# Modelled mutations in a minibinder against a bacterial cysteine dioxygenase

The starting design was a helical minibinder of 75 residues that lay with its second and third helices against a bacterial cysteine dioxygenase. All structures and binding outcomes described here came from prediction rather than experiment.

Target sequence: METNKTLAEDFGGERVVSNGYGGFMEGLLQLVNGKEIGALLGEQIKTYALGFVEEHDLGGFNRFSDETYVRDYIGRDAGTGWEAIVMCWKKGNRTAIHSHPQFAGYTFADGEFLVEIFEPRGTGAHPVQQLHITGQSGLYAIGEAGKFTNHIHRITCLSETAHSLHIYSDDALKGLKYEEV

Starting binder sequence: GESEAEERERERGELAEEFVEAFKENPGMSFSAAFLRFFALLLTEHPDPSKSFSEQFKEARKLFNELKPELEALR

Predicted complex (target, then binder):
Amino acid sequence: METNKTLAEDFGGERVVSNGYGGFMEGLLQLVNGKEIGALLGEQIKTYALGFVEEHDLGGFNRFSDETYVRDYIGRDAGTGWEAIVMCWKKGNRTAIHSHPQFAGYTFADGEFLVEIFEPRGTGAHPVQQLHITGQSGLYAIGEAGKFTNHIHRITCLSETAHSLHIYSDDALKGLKYEEV
Amino acid sequence: GESEAEERERERGELAEEFVEAFKENPGMSFSAAFLRFFALLLTEHPDPSKSFSEQFKEARKLFNELKPELEALR
């Protein structure tokens, strides 16, 4: 049957890494070690990520593009697949409609965002909810182990600039892209 | 025997000792990084889903500040 393209198509596969955040990644790995990916762990990861953005001004992540949001990796663990990414946004930057690994966490550090949430419909995705993010906040979604079909969304930056911290249990670029239906 | 308050204080002391040992492995980390590692440890070992982010963050900061003089001595 027809297969959806992945988010990797949009980024060419190269990862830009910002050094100095190994301690954050070690803390994340300690938190997730030996635990089931469920609501309790999700709340703990959300709380930890909110702690990070409260402790660190993300304004120093200043690589922006007119074409799309820019990904700055602050950690990836090859053994477990867990990764943490700071994303830099300019007004109008907008993601594909796409899905995610089993755990997907989004901490909106500054700026304003529109988050459109979709349900799968055939090979496409149908919009079911919108969220307007205007303050520092976090949310997460939990999907099926071993799959990359979790939480279909499209995020648009509404402010002049914005930053978000993303935590995933596996390579988020393996998320599928969808056409709106 | 040991009261609930004494047990809680003992448990806080054990957590502090655990973090100090971890800090010795990388005493050059910034205190912001150290605080986040302590926060991760606290969340790992004493999860409390009844507390808000703000409550947990403030509690962690208070406990970390009590440890800071000992951490300074190790740098």

From helix 2, the binder's Leu36, Phe39, Ala40 and Leu43 together covered the target's Gly27, Thr47, Tyr48, Gly51 and Phe52. From helix 3, Phe53 and Phe57 extended this coverage to the target's Leu50 and Glu54. The binder's Arg37 and Arg61 formed salt bridges with Glu26 and Glu55, respectively, and Glu55 also met the binder's Ser32, Phe35 and Leu36. Each round mutated the best design so far, called the reference.

## Round 1

According to the structural model, R37V/E45L greatly decreased binding, and the starting design remained the reference. Valine could not reproduce the salt bridge from the binder's Arg37 to the target's Glu26, while Glu45, also in helix 2, had made no lasting contact. The variant could not be placed reliably, so the contacts did not reveal which mutation was responsible.

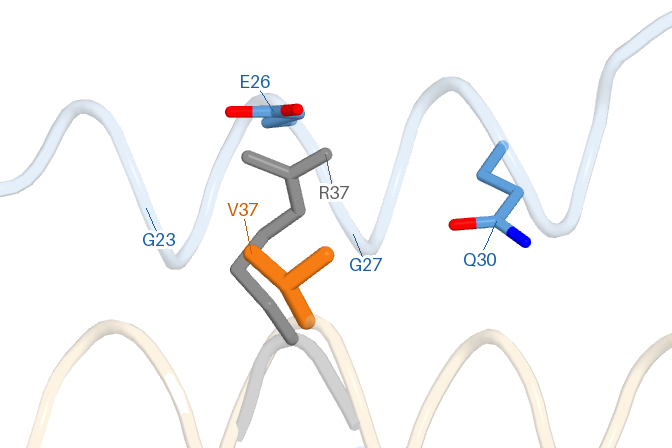
R37V near the target's Gly23, Glu26, Gly27 and Gln30, with the old side chain gray, the new one orange and target residues blue. Here and below, any dashes link polar atoms that lie close in one sampled model; the text counts only contacts that most of the models share.

## Round 2

For L36D/A40S, predicted affinity declined steeply, and the pair was dropped. The binder's Leu36 had rested on the target's Phe52 and Glu55, and Ala40 on Gly27 and Tyr48. No dependable pose emerged. Burying polar groups here was plausibly costly, particularly an aspartate close to the acidic Glu55.

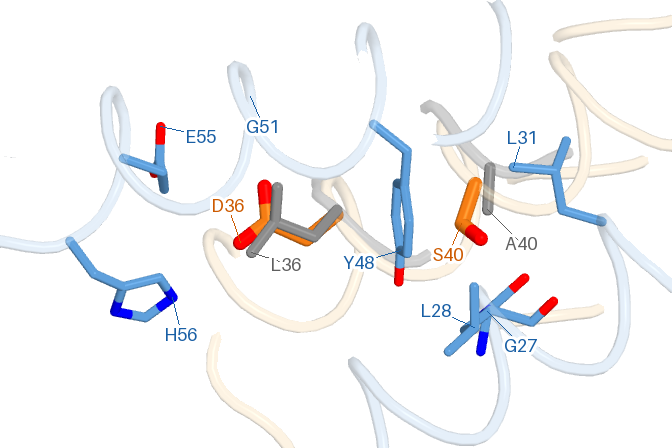
L36D/A40S overlaid on the earlier pose, near the target's Gly27, Tyr48 and Glu55.

## Round 3

Against the reference, L36N/F57Y lost heavily on predicted affinity and was set aside. Asparagine replaced the binder leucine facing the target's Phe52, and tyrosine added a hydroxyl to the ring lying on Gly51 and Glu54. The binding position became uncertain, perhaps because both mutations brought polar atoms into close packing.

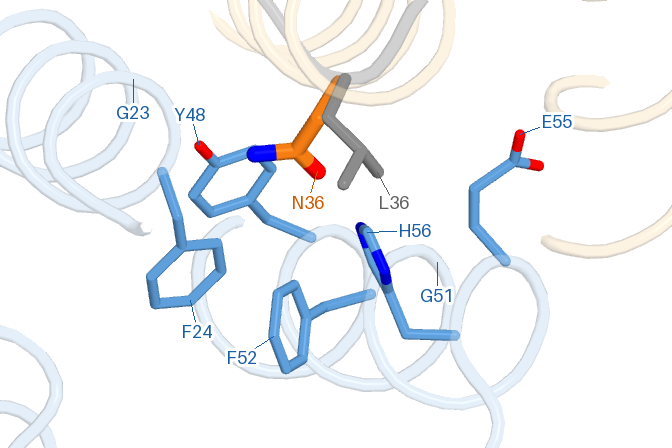
L36N overlaid on the earlier pose, near the target's Tyr48, Phe52 and Glu55.

## Round 4

In the model, L41F/F57A/R61T weakened binding severely and was not kept. The binder's Leu41 had only grazed the target's Gln30, but the helix 3 mutations removed both the ring over Gly51 and the charge paired with Glu55. These two losses may explain why the variant found no settled position.

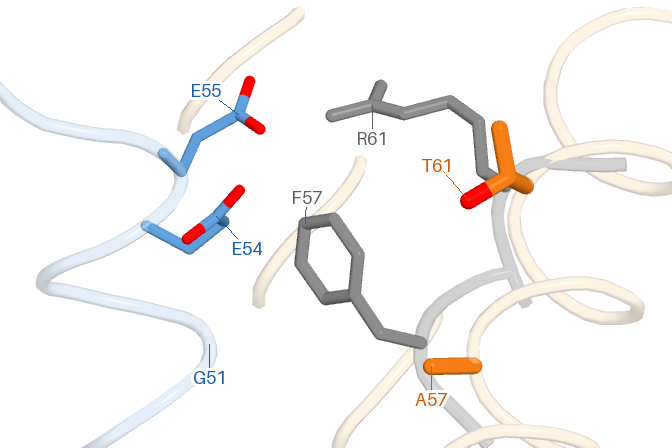
F57A/R61T overlaid on the earlier pose, near the target's Gly51, Glu54 and Glu55.

## Round 5

The computed affinity of L36E/R37Q/R61K fell sharply, leaving the reference unchanged. The binder's Glu36 still touched the target's Phe52 and made hydrogen bonds to His56 and the Phe24 backbone, while Lys61 preserved the Glu55 salt bridge. However, Gln37 only brushed Glu26, Ser32 lost Glu55, and Phe39 lost Gly51. The new hydrogen bonds apparently did not repay these losses and the cost of confining a carboxylate.

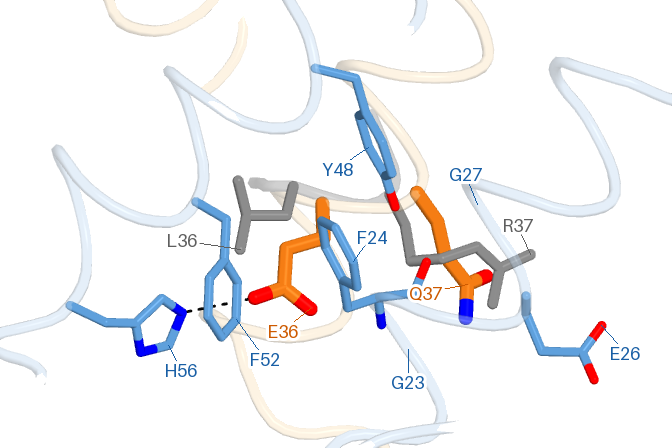
L36E/R37Q near the target's Phe24, Glu26, Phe52 and His56.

## Round 6

R37H/L43M/F53Y was predicted to lose to the reference by a wide margin and was discarded. In a shifted pose, the binder's His37 lay on the target's Gln30 and Leu31 without the Glu26 salt bridge. Met43 kept Thr47 but lost Tyr48 and the backbone hydrogen bond to Gln44. Tyr53 retained Leu50 but exchanged packing on Thr47 and Gly51 for a hydrogen bond to the Gly51 backbone. With so much rearranged, no single cause stood out.

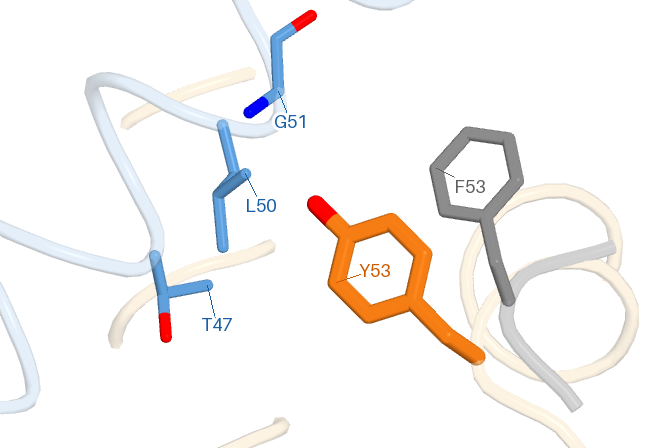
F53Y near the target's Thr47, Leu50 and Gly51, with the old binder overlaid on the new pose.

## Round 7

The model indicated that T44D/F53H greatly reduced binding, so neither mutation was retained. The binder's Thr44 had lightly touched the target's Gln30, Leu31 and Lys35, whereas Phe53 had packed against Thr47, Leu50 and Gly51. The complex was poorly defined, possibly because the smaller, more polar histidine covered that patch less well.

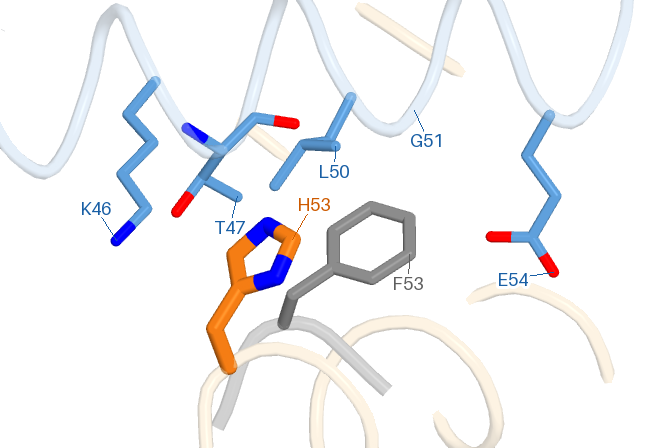
F53H near the target's Thr47, Leu50 and Gly51.

## Round 8

For L36W/F39S/F53H, expected affinity dropped drastically, and the reference stood. Tryptophan added bulk opposite the target's Phe52, while serine and histidine replaced the two binder rings around Thr47 and Gly51. No trustworthy pose was obtained; crowding at one site and lost hydrophobic coverage at the others could both have contributed.

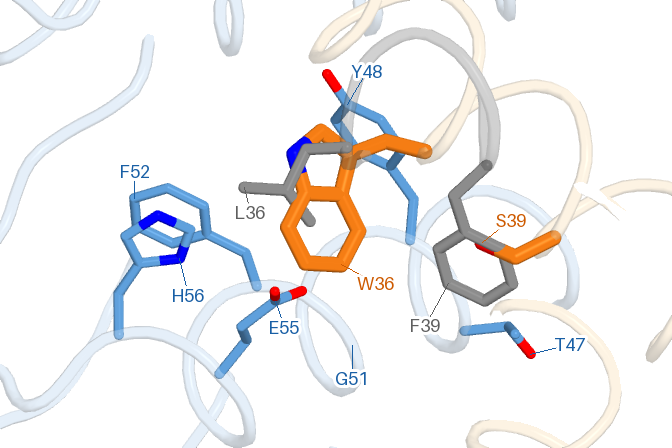
L36W/F39S near the target's Thr47, Tyr48, Gly51 and Phe52.

## Round 9

A40T/F57S trailed the reference badly on modelled affinity and was abandoned. Threonine introduced a branched, polar side chain where the binder's Ala40 had fitted against the target's Gly27 and Tyr48. Serine removed the ring covering Gly51 and Glu54. Either change might have spoiled the fit, but the pose was too uncertain to tell.

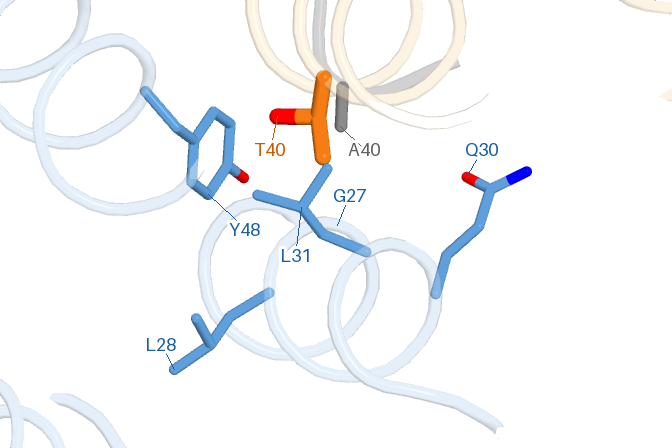
A40T overlaid on the earlier pose, near the target's Gly27, Leu31 and Tyr48.

## Round 10

According to the prediction, R37E/L41F/L43G strongly decreased binding and was not carried forward. It reversed the binder charge facing the target's Glu26, enlarged a residue near Gln30, and deleted the side chain resting on Thr47 and Tyr48. No clear pose survived. Charge repulsion and glycine's tendency to destabilize helices were both plausible causes.

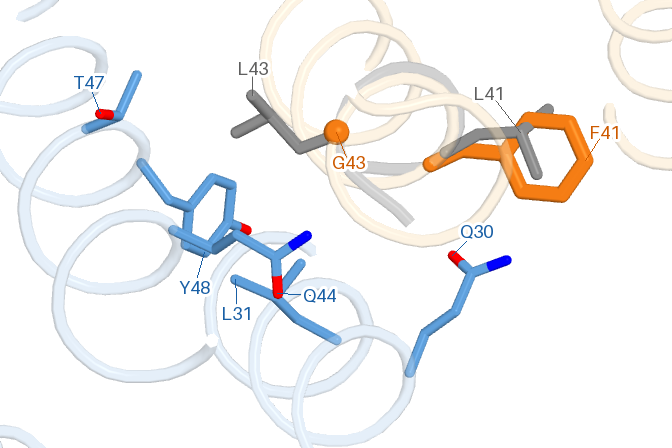
L43G/L41F overlaid on the earlier pose, near the target's Gln30, Thr47 and Tyr48.

## Round 11

For E25D/R37V/F57L, predicted affinity improved, and this variant became the reference. The binder shifted, and Val37, instead of pairing with the target's Glu26, packed against Gly27, Gln30, Leu31 and Tyr48. Leu57 lay on Glu54 and Glu55, while Asp25 in helix 1, like its predecessor, made no stable contact. The binder's Met29 gained Glu26 and Gln30, and Ala33 gained Gly23, although Ser32 and Leu36 lost Glu55.

Hydrophobic packing thus appeared able to replace the salt bridge. Since R37V had also been present in round 1, its value probably depended on the accompanying mutations.

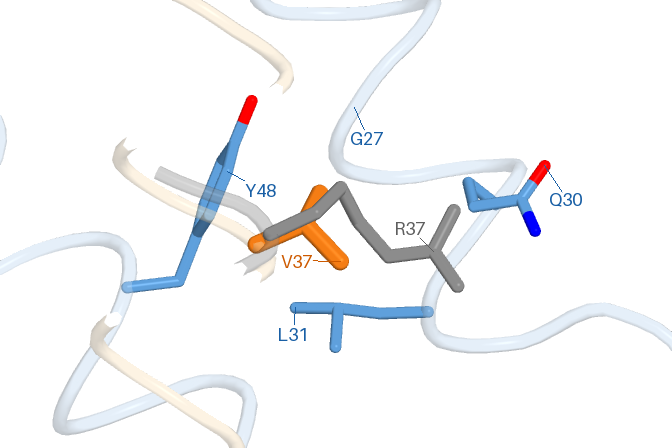
R37V near the target's Gly27, Gln30, Leu31 and Tyr48, with the old binder overlaid on the new pose.

## Round 12

Against the new reference, S54K/L57M won on computed affinity and replaced it. The binder's Ser54 had hydrogen-bonded to the target's Glu54; lysine both packed against that residue and formed a salt bridge. Met57 kept Glu54 and Glu55 and also reached Gly51, although Met29 lost Glu26. Complementary charge and a flexible hydrophobic chain may each have helped.

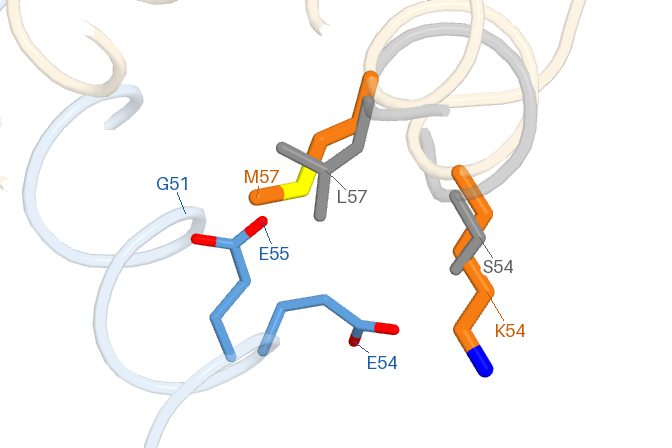
L57M/S54K near the target's Gly51, Glu54 and Glu55.

## Round 13

In the structural model, A33Y/V37I/F39K decreased binding and was not adopted. The binder's Tyr33 reached beyond the target's Gly23 to Phe24 and Phe52, but Ile37 lost Leu31, and Lys39 only skimmed Gly51 and Glu54 where phenylalanine had covered Thr47 and Gly51. Ala40 and Leu43 also lost contacts. New peripheral hydrogen bonds seemingly failed to offset the looser central packing.

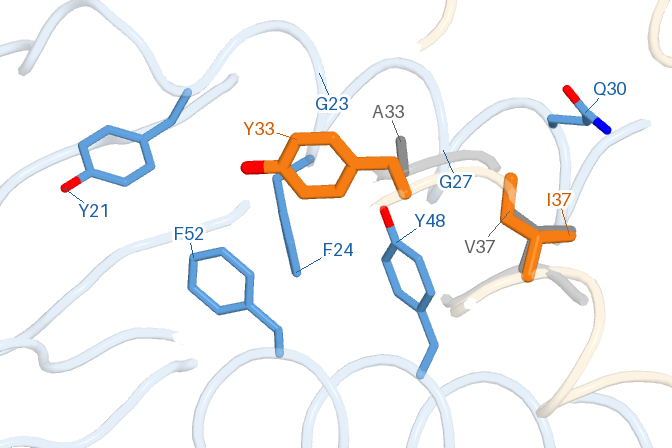
V37I/A33Y near the target's Gly23, Phe24, Gly27, Tyr48 and Phe52.

## Round 14

For L43M/E45F, predicted affinity held roughly steady, so the reference was retained. The binder's Met43 rested on the target's Thr47 as leucine had, suggesting a conservative exchange. Phe45 replaced a glancing contact with Gln44 by packing on Leu40, without evident net benefit.

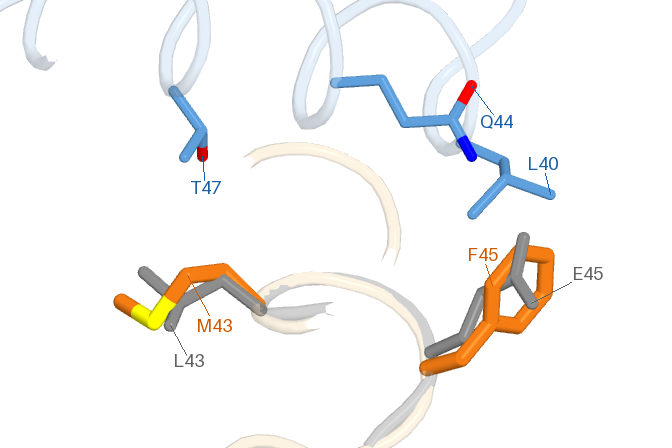
L43M/E45F near the target's Leu40, Gln44 and Thr47.

## Round 15

A33E/F35M lost to the reference on modelled affinity and was dropped. The binder's Glu33 touched the target's Phe24 as well as Gly23, placing a charge against nonpolar surface, while Met35 scarcely reached the Glu55 that phenylalanine had packed on. Either could have weakened the interface. The target's Gln30 also lost Val37, though it gained a hydrogen bond from Asn26.

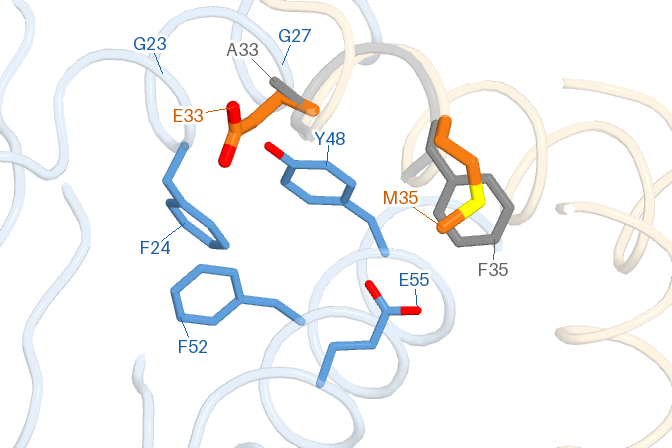
A33E/F35M near the target's Gly23, Phe24 and Glu55.

## Round 16

According to the model, E4P/E7K/F19Y increased binding, and the variant became the reference. None of these helix 1 positions had made persistent contact before. Afterwards, the binder's Tyr19 just brushed the target's Gln30, and Met29 regained Glu26. These small changes did not clearly explain the gain.

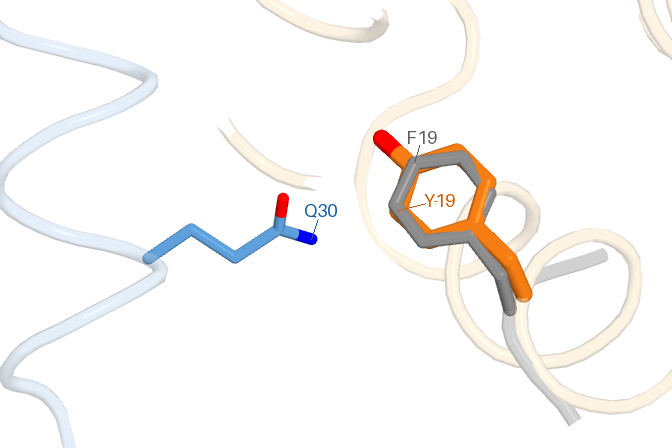
F19Y near the target's Gln30.

## The final design and the target's preferences

The round 16 variant was the best overall, with a confidently modelled interface and far better predicted binding than the start. It carried E4P/E7K/F19Y/E25D/R37V/S54K/F57M.

Final binder sequence: GESPAEKRERERGELAEEYVEAFKDNPGMSFSAAFLVFFALLLTEHPDPSKSFKEQMKEARKLFNELKPELEALR

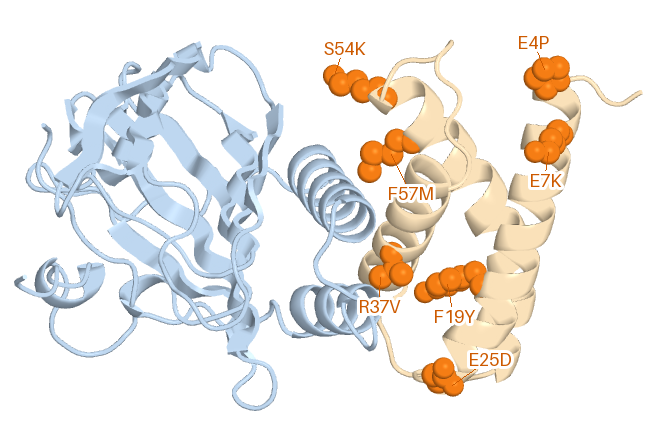
The whole final complex, with the target pale blue, the binder pale orange and side chains differing from the start as orange spheres.

Because mutations always came in groups, individual preferences remained inferences. The predictions favored hydrophobic coverage of the target's Gly27, Leu31, Thr47, Tyr48, Leu50, Gly51 and Phe52. In the binder, this meant medium aliphatic side chains at 36 and 37, a small alanine at 40, phenylalanines at 39 and 53, and leucine or methionine at 43. Met29 and Ala33 covered the edge near the target's Glu26 and Gly23. Along the acidic Glu54 and Glu55, the model favored packing by Phe35 and Met57, with positive charge from Lys54 and Arg61.

The predictions argued against polar or charged replacements at binder positions 36, 39, 40 and 53, tryptophan at 36, larger residues at 33, and drastic shortening at 43 or 57, even where such variants gained hydrogen bonds.